# Mutating a minibinder against a Paraburkholderia response regulator

The target is a DNA-binding response regulator from Paraburkholderia, possibly just one domain of it: MKIKVVLADQHPVVIVGLSYFLSNINTIDVIGEAGSPDEIPRLVSGGGCDVLVTGLLSSGGIKGGGLRLIEDIRRQFPDLKIVVFTMIRNHAITKQLLKLGVRSVINKSDQIDHLIIAIHTVYAGAVYFPAAGDAMSNAAGRISVAGSKSQELSQREMEVIRLIASGMSITEIAEYKHRAVQTVSAQKIKAMKKLGVSSEAELYQYAFESGMLHPTISEM

The starting design is a 66-residue minibinder: SREREELRRRLAEIFEELGDDPGHPSYDEAARLLREIGDPEEVEVGEQILAYMRNAPEFAERLRRR

A model of the two together, with the target as the first chain:
Amino acid sequence: MKIKVVLADQHPVVIVGLSYFLSNINTIDVIGEAGSPDEIPRLVSGGGCDVLVTGLLSSGGIKGGGLRLIEDIRRQFPDLKIVVFTMIRNHAITKQLLKLGVRSVINKSDQIDHLIIAIHTVYAGAVYFPAAGDAMSNAAGRISVAGSKSQELSQREMEVIRLIASGMSITEIAEYKHRAVQTVSAQKIKAMKKLGVSSEAELYQYAFESGMLHPTISEM
Amino acid sequence: SREREELRRRLAEIFEELGDDPGHPSYDEAARLLREIGDPEEVEVGEQILAYMRNAPEFAERLRRR
Repeated sequence: MKIKVVLADQHPVVIVGLSYFLSNINTIDVIGEAGSPDEIPRLVSGGGCDVLVTGLLSSGGIKGGGLRLIEDIRRQFPDLKIVVFTMIRNHAITKQLLKLGVRSVINKSDQIDHLIIAIHTVYAGAVYFPAAGDAMSNAAGRISVAGSKSQELSQREMEVIRLIASGMSITEIAEYKHRAVQTVSAQKIKAMKKLGVSSEAELYQYAFESGMLHPTISEM
Repeated sequence: SREREELRRRLAEIFEELGDDPGHPSYDEAARLLREIGDPEEVEVGEQILAYMRNAPEFAERLRRR
């Protein structure tokens, strides 16, 4: 009996590569592939999917980013096991994924063999976090599933994060809100510390995935 | 850009060809395109898959013997 897996990722190379990789594993049967979030419900609703391996896909028509996708899938398919396969190393996003019932988060920069272990482990009803996430795995074992919302950011800290994520510089925010640049910078730093992010790239990803920002950027 | 999308389309096609025939001479082109496009997610996963494909005969044999 093979574990029936659906793969979802916005990058065709990732889908094709993973399908090839996993098809060589005797215990795994890749039964569907999705390039966009809209395709996932149809592929998993036939009653034959055991595990969904998905990136944090976002749809231009759905506000709220990839965390909303996971929430919607969990609500619609509560028995479906989910492995998230992502480049994100953001502790706040990982904690929110765990709260949503995701049993494994595998980083795309880690050894791809971890996906094999993750699929088997979550199929058996357990959690799996590899070495890069060992601290998170231990925290997940002790973390109550209750009450992890948009962290303990103050209203002003949240405001600053949202404005940064929309593309405003610290100086622009300071002028817009009539605050000292030092104050806005301190609020950004305090917010990043509370969220457990260490770079602006992680901060932008958090804002996007948590639904603070619409994907309205056409910078090019 | 259109150029970048064309490169991604070509890359996906090459990966499908390599998946059917891992010894296909397009291996070096796939590796070059991954780096030329430079998308971090595609590079991280794509390079691991290419390395895996390079060892395919040995891996496939181990799987058959399970």

The site on the target is largely helical, including Val13, Val14, Val16, Gly17, Tyr20, Phe21 and Asn24 on one stretch and Ile112, Asp113, His114, Ile116 and Ile117 on another. Strand residue Phe85 and loop residues His11, Met87 and Lys108 to Gln111 also contribute.

Every structure and outcome here is a prediction, with no binding measurement behind it. Each candidate mutates the baseline, the best design so far.

## E16D and E41D

Problem: What happens when two binder glutamates are shortened to aspartate?

Solution: The candidate scores below the baseline. In helix 1, Asp16 no longer reaches target Val16. In helix 3, Asp41 keeps the salt bridge to target Lys108, but the hydrogen bonds from binder positions 41 and 42 to target His11 disappear. Either mutation could be responsible.

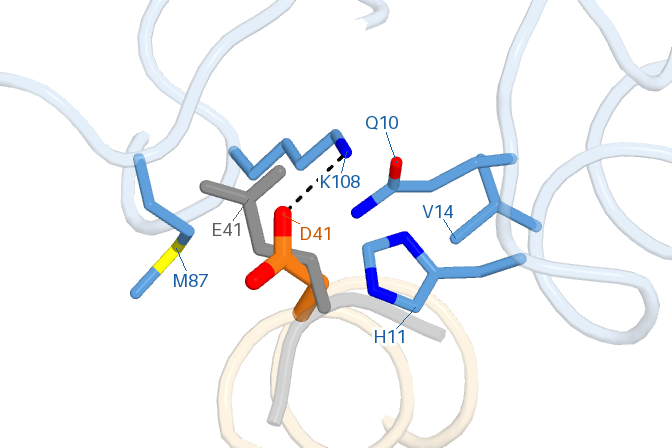
E41D beside target His11, Met87 and Lys108, with the old side chain gray, the new one orange and target residues blue. Only one of the repeated predictions is pictured each time, with dashes for its possible hydrogen bonds; a bond that most other predictions lack is treated as absent in the text.

## Y52R and M53F

Problem: How do arginine and phenylalanine fare as neighbors in helix 3?

Solution: The pair is computed to be unfavorable, and the pose shifts. Arg52 gains a salt bridge to target Asp113, but both positions leave target Tyr20, which Tyr52 and Met53 had packed against. Both new side chains touch target Phe21. The charge pair may not repay the lost packing.

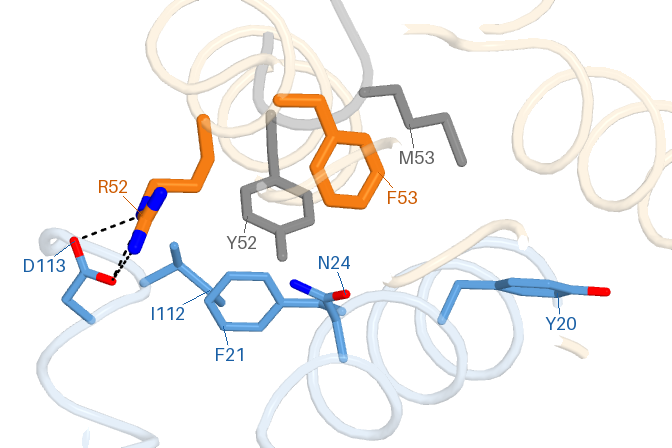
Y52R and M53F with target Tyr20, Phe21 and Asp113.

## L7K and V43I

Problem: What follows from lysine in helix 1 and isoleucine in helix 3?

Solution: This candidate scores above the baseline and replaces it. Neither position touches the target steadily, before or after, so any effect is presumably indirect. Binder Arg8 now meets target Pro12 and Val13, and binder Ala12 meets target Val16, although some other contacts lapse.

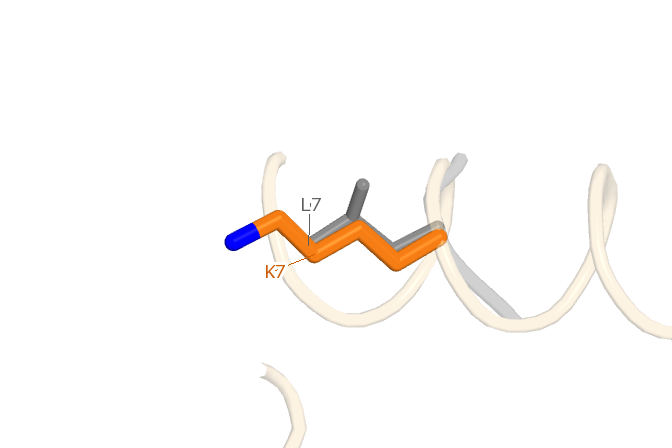
L7K, with the old binder laid onto the new pose and no target residue near enough to draw.

## L18V and D39T

Problem: What do two β-branched residues, in helix 1 and a loop, bring?

Solution: The result is computed to be strongly unfavorable. Thr39 rests against target His11, which Asp39 only grazed, but the shorter Val18 loses leucine's contact with target Tyr20. The pose moves, and binder Phe15 leaves target Val16 and Tyr20, suggesting that helix 1 sits less snugly.

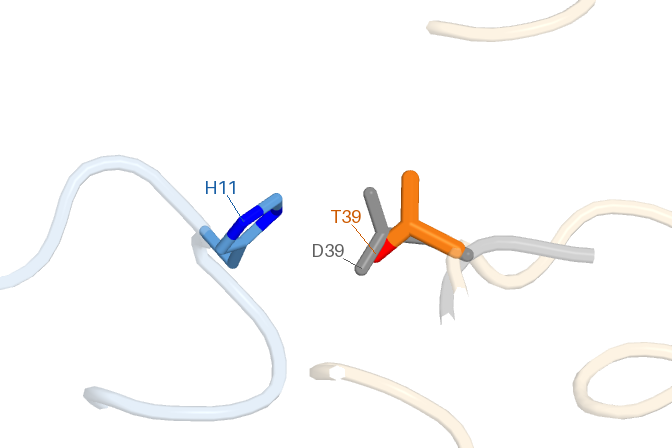
D39T near target His11, with the old binder laid onto the new pose.

## E41D and Y52R

Problem: How does Asp41 fare when combined with Arg52?

Solution: Together they score below the baseline. Asp41 stays paired with target Lys108 but lacks glutamate's hydrogen bond to target His11. Arg52 gives up tyrosine's packing on target Ile112 for a salt bridge to Asp113. Binder Phe15 and Ile49 also lose target Tyr20, so thinner hydrophobic coverage may be the cost.

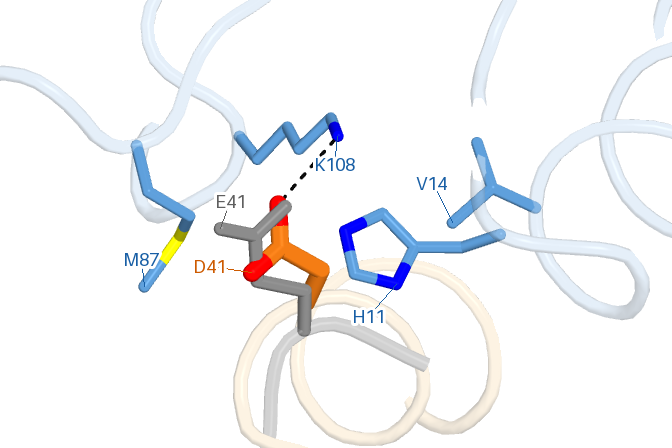
E41D among target His11, Val14, Met87 and Lys108.

## E41D and Y52K

Problem: What if Asp41 is accompanied by lysine at position 52?

Solution: This pair is also computed to be unfavorable. Lys52 keeps tyrosine's contacts with target Phe21 and Ile112 while pairing with Asp113. However, Asp41 again makes no hydrogen bond to target His11, and binder Phe15, Leu18 and Ile49 all withdraw from target Tyr20.

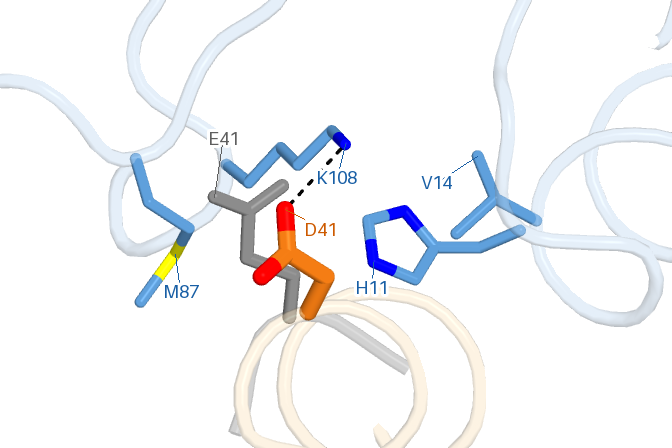
E41D with target His11, Met87 and Lys108, the old binder laid onto the new pose.

## L34K and E41P

Problem: What comes of lysine in helix 2 and proline early in helix 3?

Solution: The candidate scores far below the baseline, with no reliable binding pose predicted. Proline cannot reproduce Glu41's salt bridge to target Lys108 or its hydrogen bond to His11. Leu34 only brushes target Val13, but a charge there might disturb the binder's own packing.

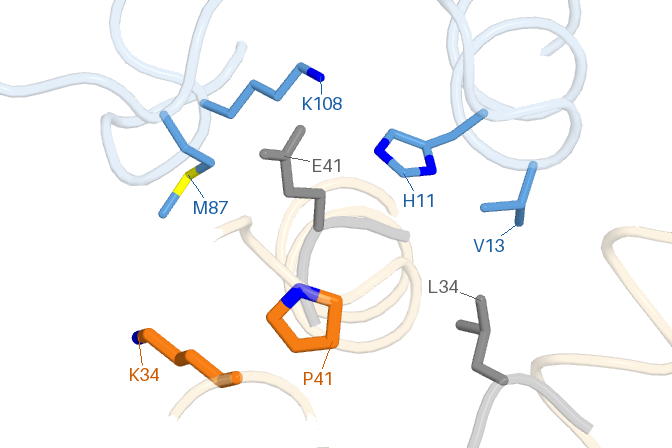
E41P and L34K with target His11, Val13, Met87 and Lys108.

## E44A and Y52D

Problem: What happens when helix 3 loses one acid and gains another?

Solution: The exchange is computed to be highly unfavorable, and the binder's placement becomes uncertain. Glu44 had lain against target Met87 and Ser109, and Tyr52 against Phe21 and Ile112. Both replacements offer less surface, and Asp52 could be repelled by target Asp113.

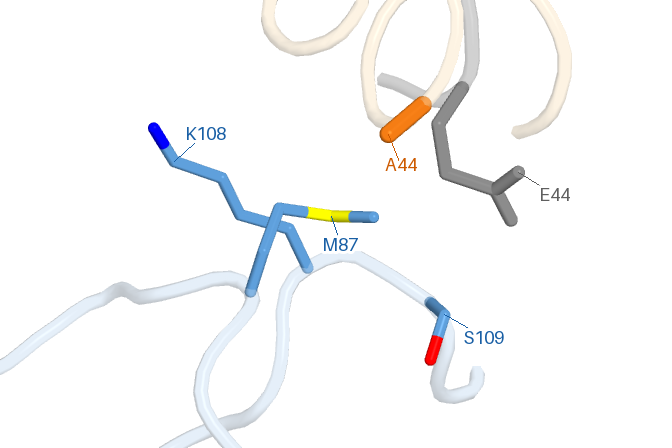
E44A near target Met87, Lys108 and Ser109, with the variant laid onto the earlier pose.

## Q48M and I49V

Problem: How do methionine and valine do in the middle of helix 3?

Solution: They score far below the baseline and yield no trustworthy pose. Gln48 had hydrogen-bonded to the backbone of target Lys108, Asp110 and Ile112, which methionine cannot do without an amide. That is a plausible cause, though valine also trims Ile49, which covered target Gly17, Leu18, Tyr20 and Phe21.

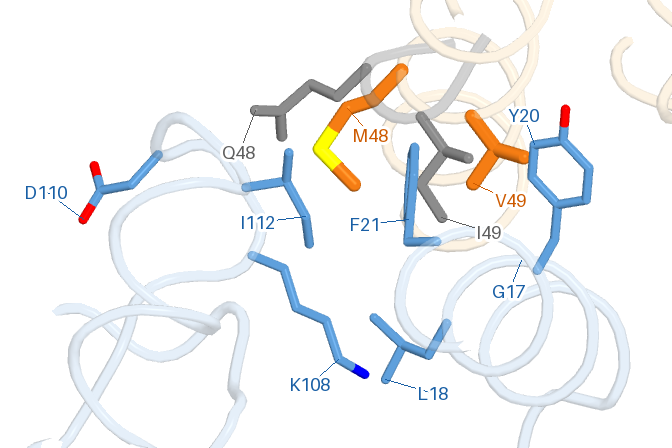
Q48M and I49V with target Gly17, Tyr20, Phe21, Lys108, Asp110 and Ile112.

## L18I and G19A

Problem: What do small changes at the end of helix 1 and in the next loop do?

Solution: The baseline scores above this candidate. Ile18 loses leucine's packing on target Tyr20, and Ala19 touches that ring but drops glycine's backbone hydrogen bond to it. The pose shifts, separating binder Arg8 and Ala12 from the target. This turn may need glycine's backbone freedom.

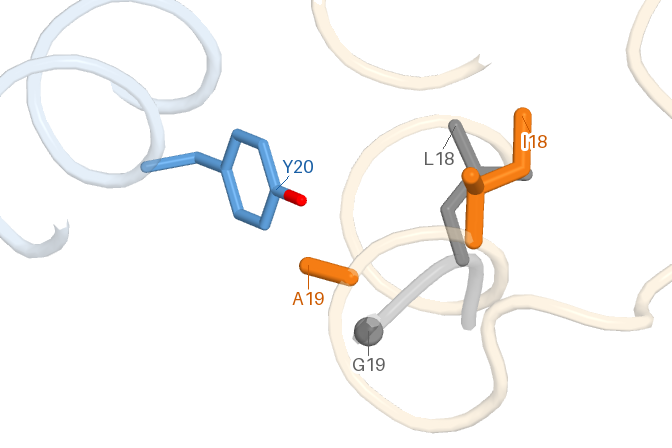
G19A and L18I beside target Tyr20, with the old binder laid onto the new pose.

## M53G and A56R

Problem: What is the effect of removing a side chain in helix 3 and lengthening one in helix 4?

Solution: The combination is computed to be favorable and becomes the baseline. Met53 had packed against target Tyr20 and Asn24, whereas Gly53 hardly reaches Tyr20. Arg56 now meets target Asn24, which Ala56 did not, as does binder Tyr52, and binder Phe59 settles on target Phe21. Glycine may make room for these neighbors, but neither mutation is tested alone.

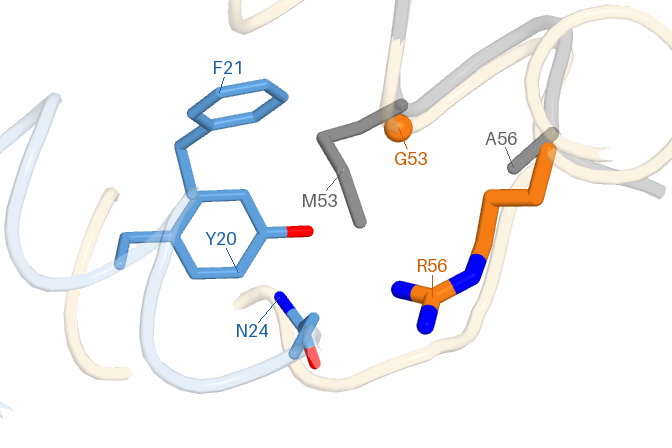
M53G and A56R with target Tyr20, Phe21 and Asn24.

## E41W and Y52L

Problem: How does helix 3 respond to tryptophan and leucine?

Solution: The candidate falls far below the baseline, with no dependable pose. Bulky, neutral tryptophan cannot supply Glu41's salt bridge to target Lys108. Leucine lacks the broad ring that Tyr52 lays against target Tyr20, Phe21 and Asn24. Either loss could matter.

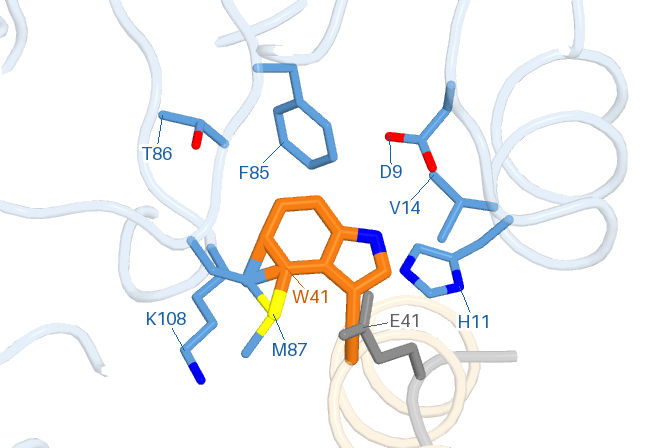
E41W near target Asp9, His11, Phe85, Met87 and Lys108.

## E41D and I49V

Problem: What happens when these two helix 3 side chains each lose a carbon?

Solution: The pair scores above the baseline and is carried forward. Asp41 keeps the salt bridge to target Lys108, gains a hydrogen bond to His11 and avoids glutamate's close approach to the like-charged Asp9. Val49 lets go of target Leu18 and Ile112 but still covers Gly17, Tyr20 and Phe21, while binder Val45 picks up target Leu18. Both mutations appeared in lower-scoring candidates, so their value seems to depend on the surrounding sequence.

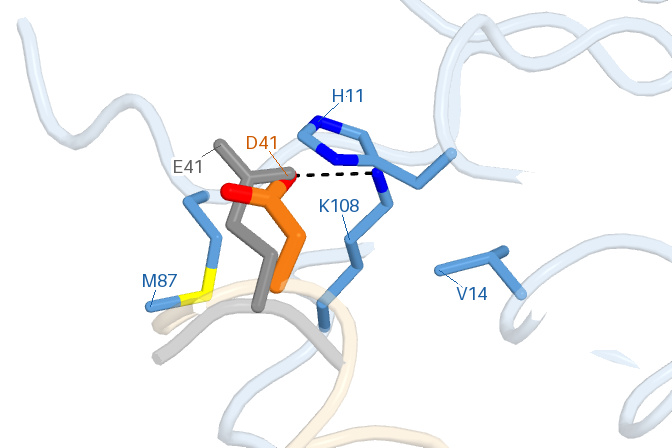
E41D alongside target His11, Val14, Met87 and Lys108.

## Y52R and R66E

Problem: How does Arg52 fare with a charge reversal at the binder's C-terminus?

Solution: This is computed to be very unfavorable. Arg66 had hydrogen-bonded to target Gln111 and His114, packed on Ile117 and paired with Asp113. Glu66 holds none of these, plausibly because Asp113 repels it. Arg52 forms its own bridge to target Asp113 but abandons Tyr20 and Asn24.

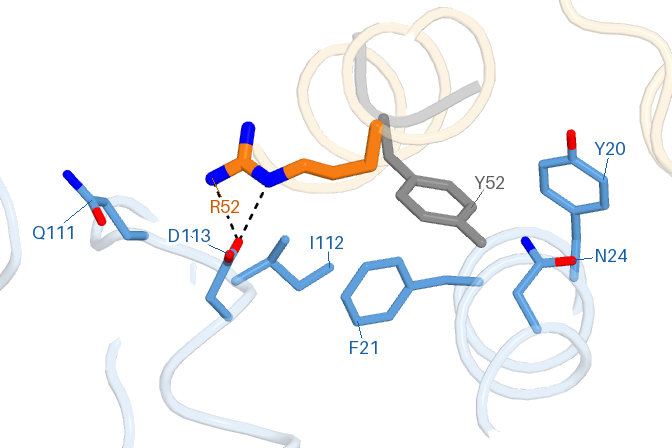
Y52R with target Tyr20, Phe21, Asn24, Ile112 and Asp113.

## G46I and R65N

Problem: What do isoleucine in helix 3 and asparagine in helix 4 contribute?

Solution: The candidate scores below the baseline. Ile46 reaches target Val13, which glycine did not, but binder Glu42 loses its hydrogen bond to that residue's backbone, and binder Arg8 leaves target Pro12. The added bulk may displace its neighbors. Position 65 makes no lasting target contact in either form.

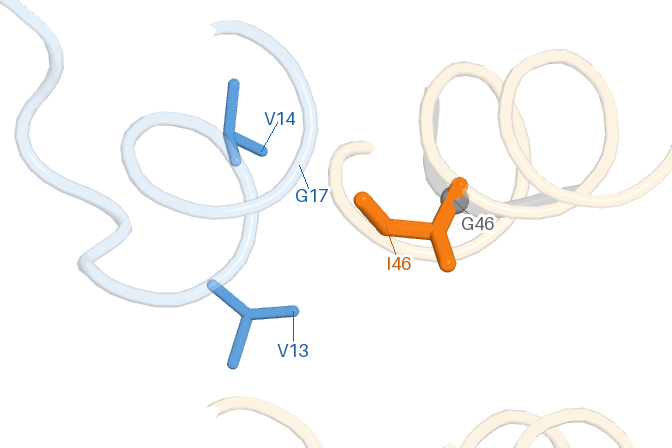
G46I near target Val13, Val14 and Gly17.

## Y27F and N55A

Problem: What follows from removing polar groups in helix 2 and the loop before helix 4?

Solution: The change is computed to be markedly unfavorable. Tyr27 only skims target Tyr20, and Phe27, Asn55 and Ala55 have no steady target partners, so direct contacts explain little. The pose shifts, taking binder Tyr52 off target Tyr20 and binder Gln48 and Arg62 off target Gln111.

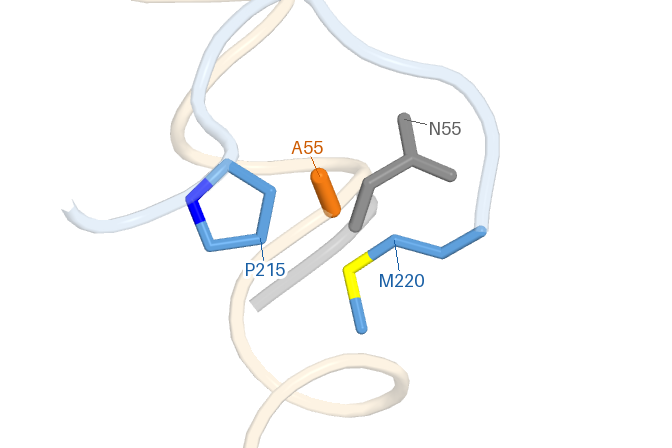
N55A with target Pro215 and Met220, the old binder laid onto the new pose.

## D39T and E42D

Problem: How do threonine and aspartate fare around the start of helix 3?

Solution: They score far below the baseline. Thr39 preserves aspartate's hydrogen bond to target His11. Asp42 still touches target Val13 but, perhaps for lack of reach, loses glutamate's hydrogen bond to its backbone and the packing on His11. Binder Phe15 also slips from target Tyr20.

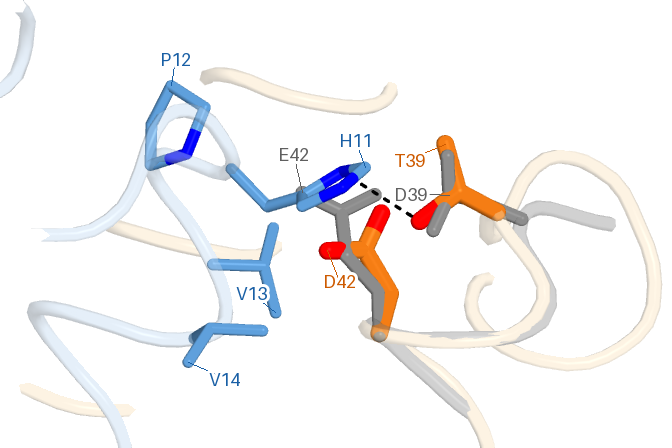
E42D and D39T with target His11, Pro12, Val13 and Val14.

## G19A and E42D

Problem: What if Asp42 is paired with alanine in the loop after helix 1?

Solution: The pairing is computed to be unfavorable. Asp42 again misses target His11 and the Val13 backbone, while Ala19 lacks glycine's backbone hydrogen bond to target Tyr20. Both losses recur with different partner mutations, suggesting that each original residue suits its place.

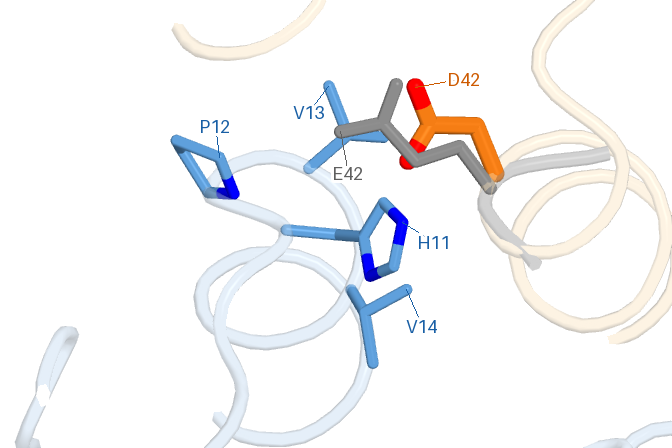
E42D beside target His11, Pro12, Val13 and Val14.

## The final design

The best design carries L7K, V43I, M53G, A56R, E41D and I49V. It scores far above the start, and its interface is predicted with confidence.

Final sequence: SREREEKRRRLAEIFEELGDDPGHPSYDEAARLLREIGDPDEIEVGEQVLAYGRNRPEFAERLRRR

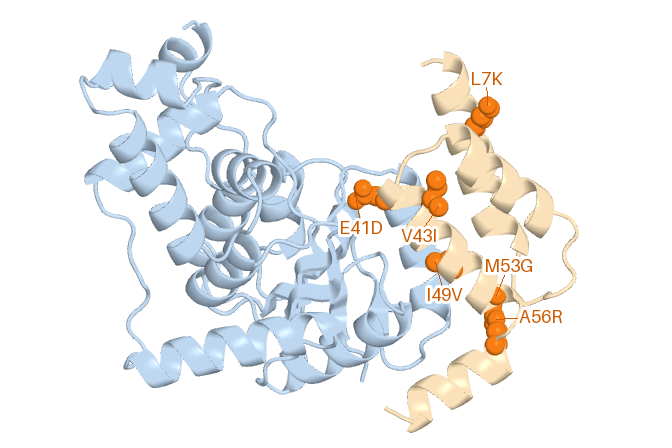
The final complex, with the target pale blue, the binder pale orange and side chains that differ from the start as orange spheres.

## What this target wants

Because mutations come in pairs, individual preferences are inferences. The predictions favor hydrophobic cover for the target helix running from Val13 to Phe21, supplied by binder Leu11, Phe15, Leu18, Val45, Val49 and the ring of Tyr52. Binder Phe59 and Leu63 extend that cover to target Ile116 and Ile117.

At the polar margins, they favor an acid at binder position 41 facing target Lys108, a full-length glutamate at 42 for the target Val13 backbone, and glutamine at 48 for the backbone of target Lys108, Asp110 and Ile112. Binder Gly19 and Arg56, the latter alongside Gly53, hydrogen-bond to target Tyr20, and binder Arg62 and Arg66 complement target Asp113.

The predictions argue against β-branching at binder position 18, alanine at 19, threonine at 39, bulk at 46 and acids near target Asp113. Every candidate that replaces binder Tyr52 scores below its baseline, even when it gains a salt bridge.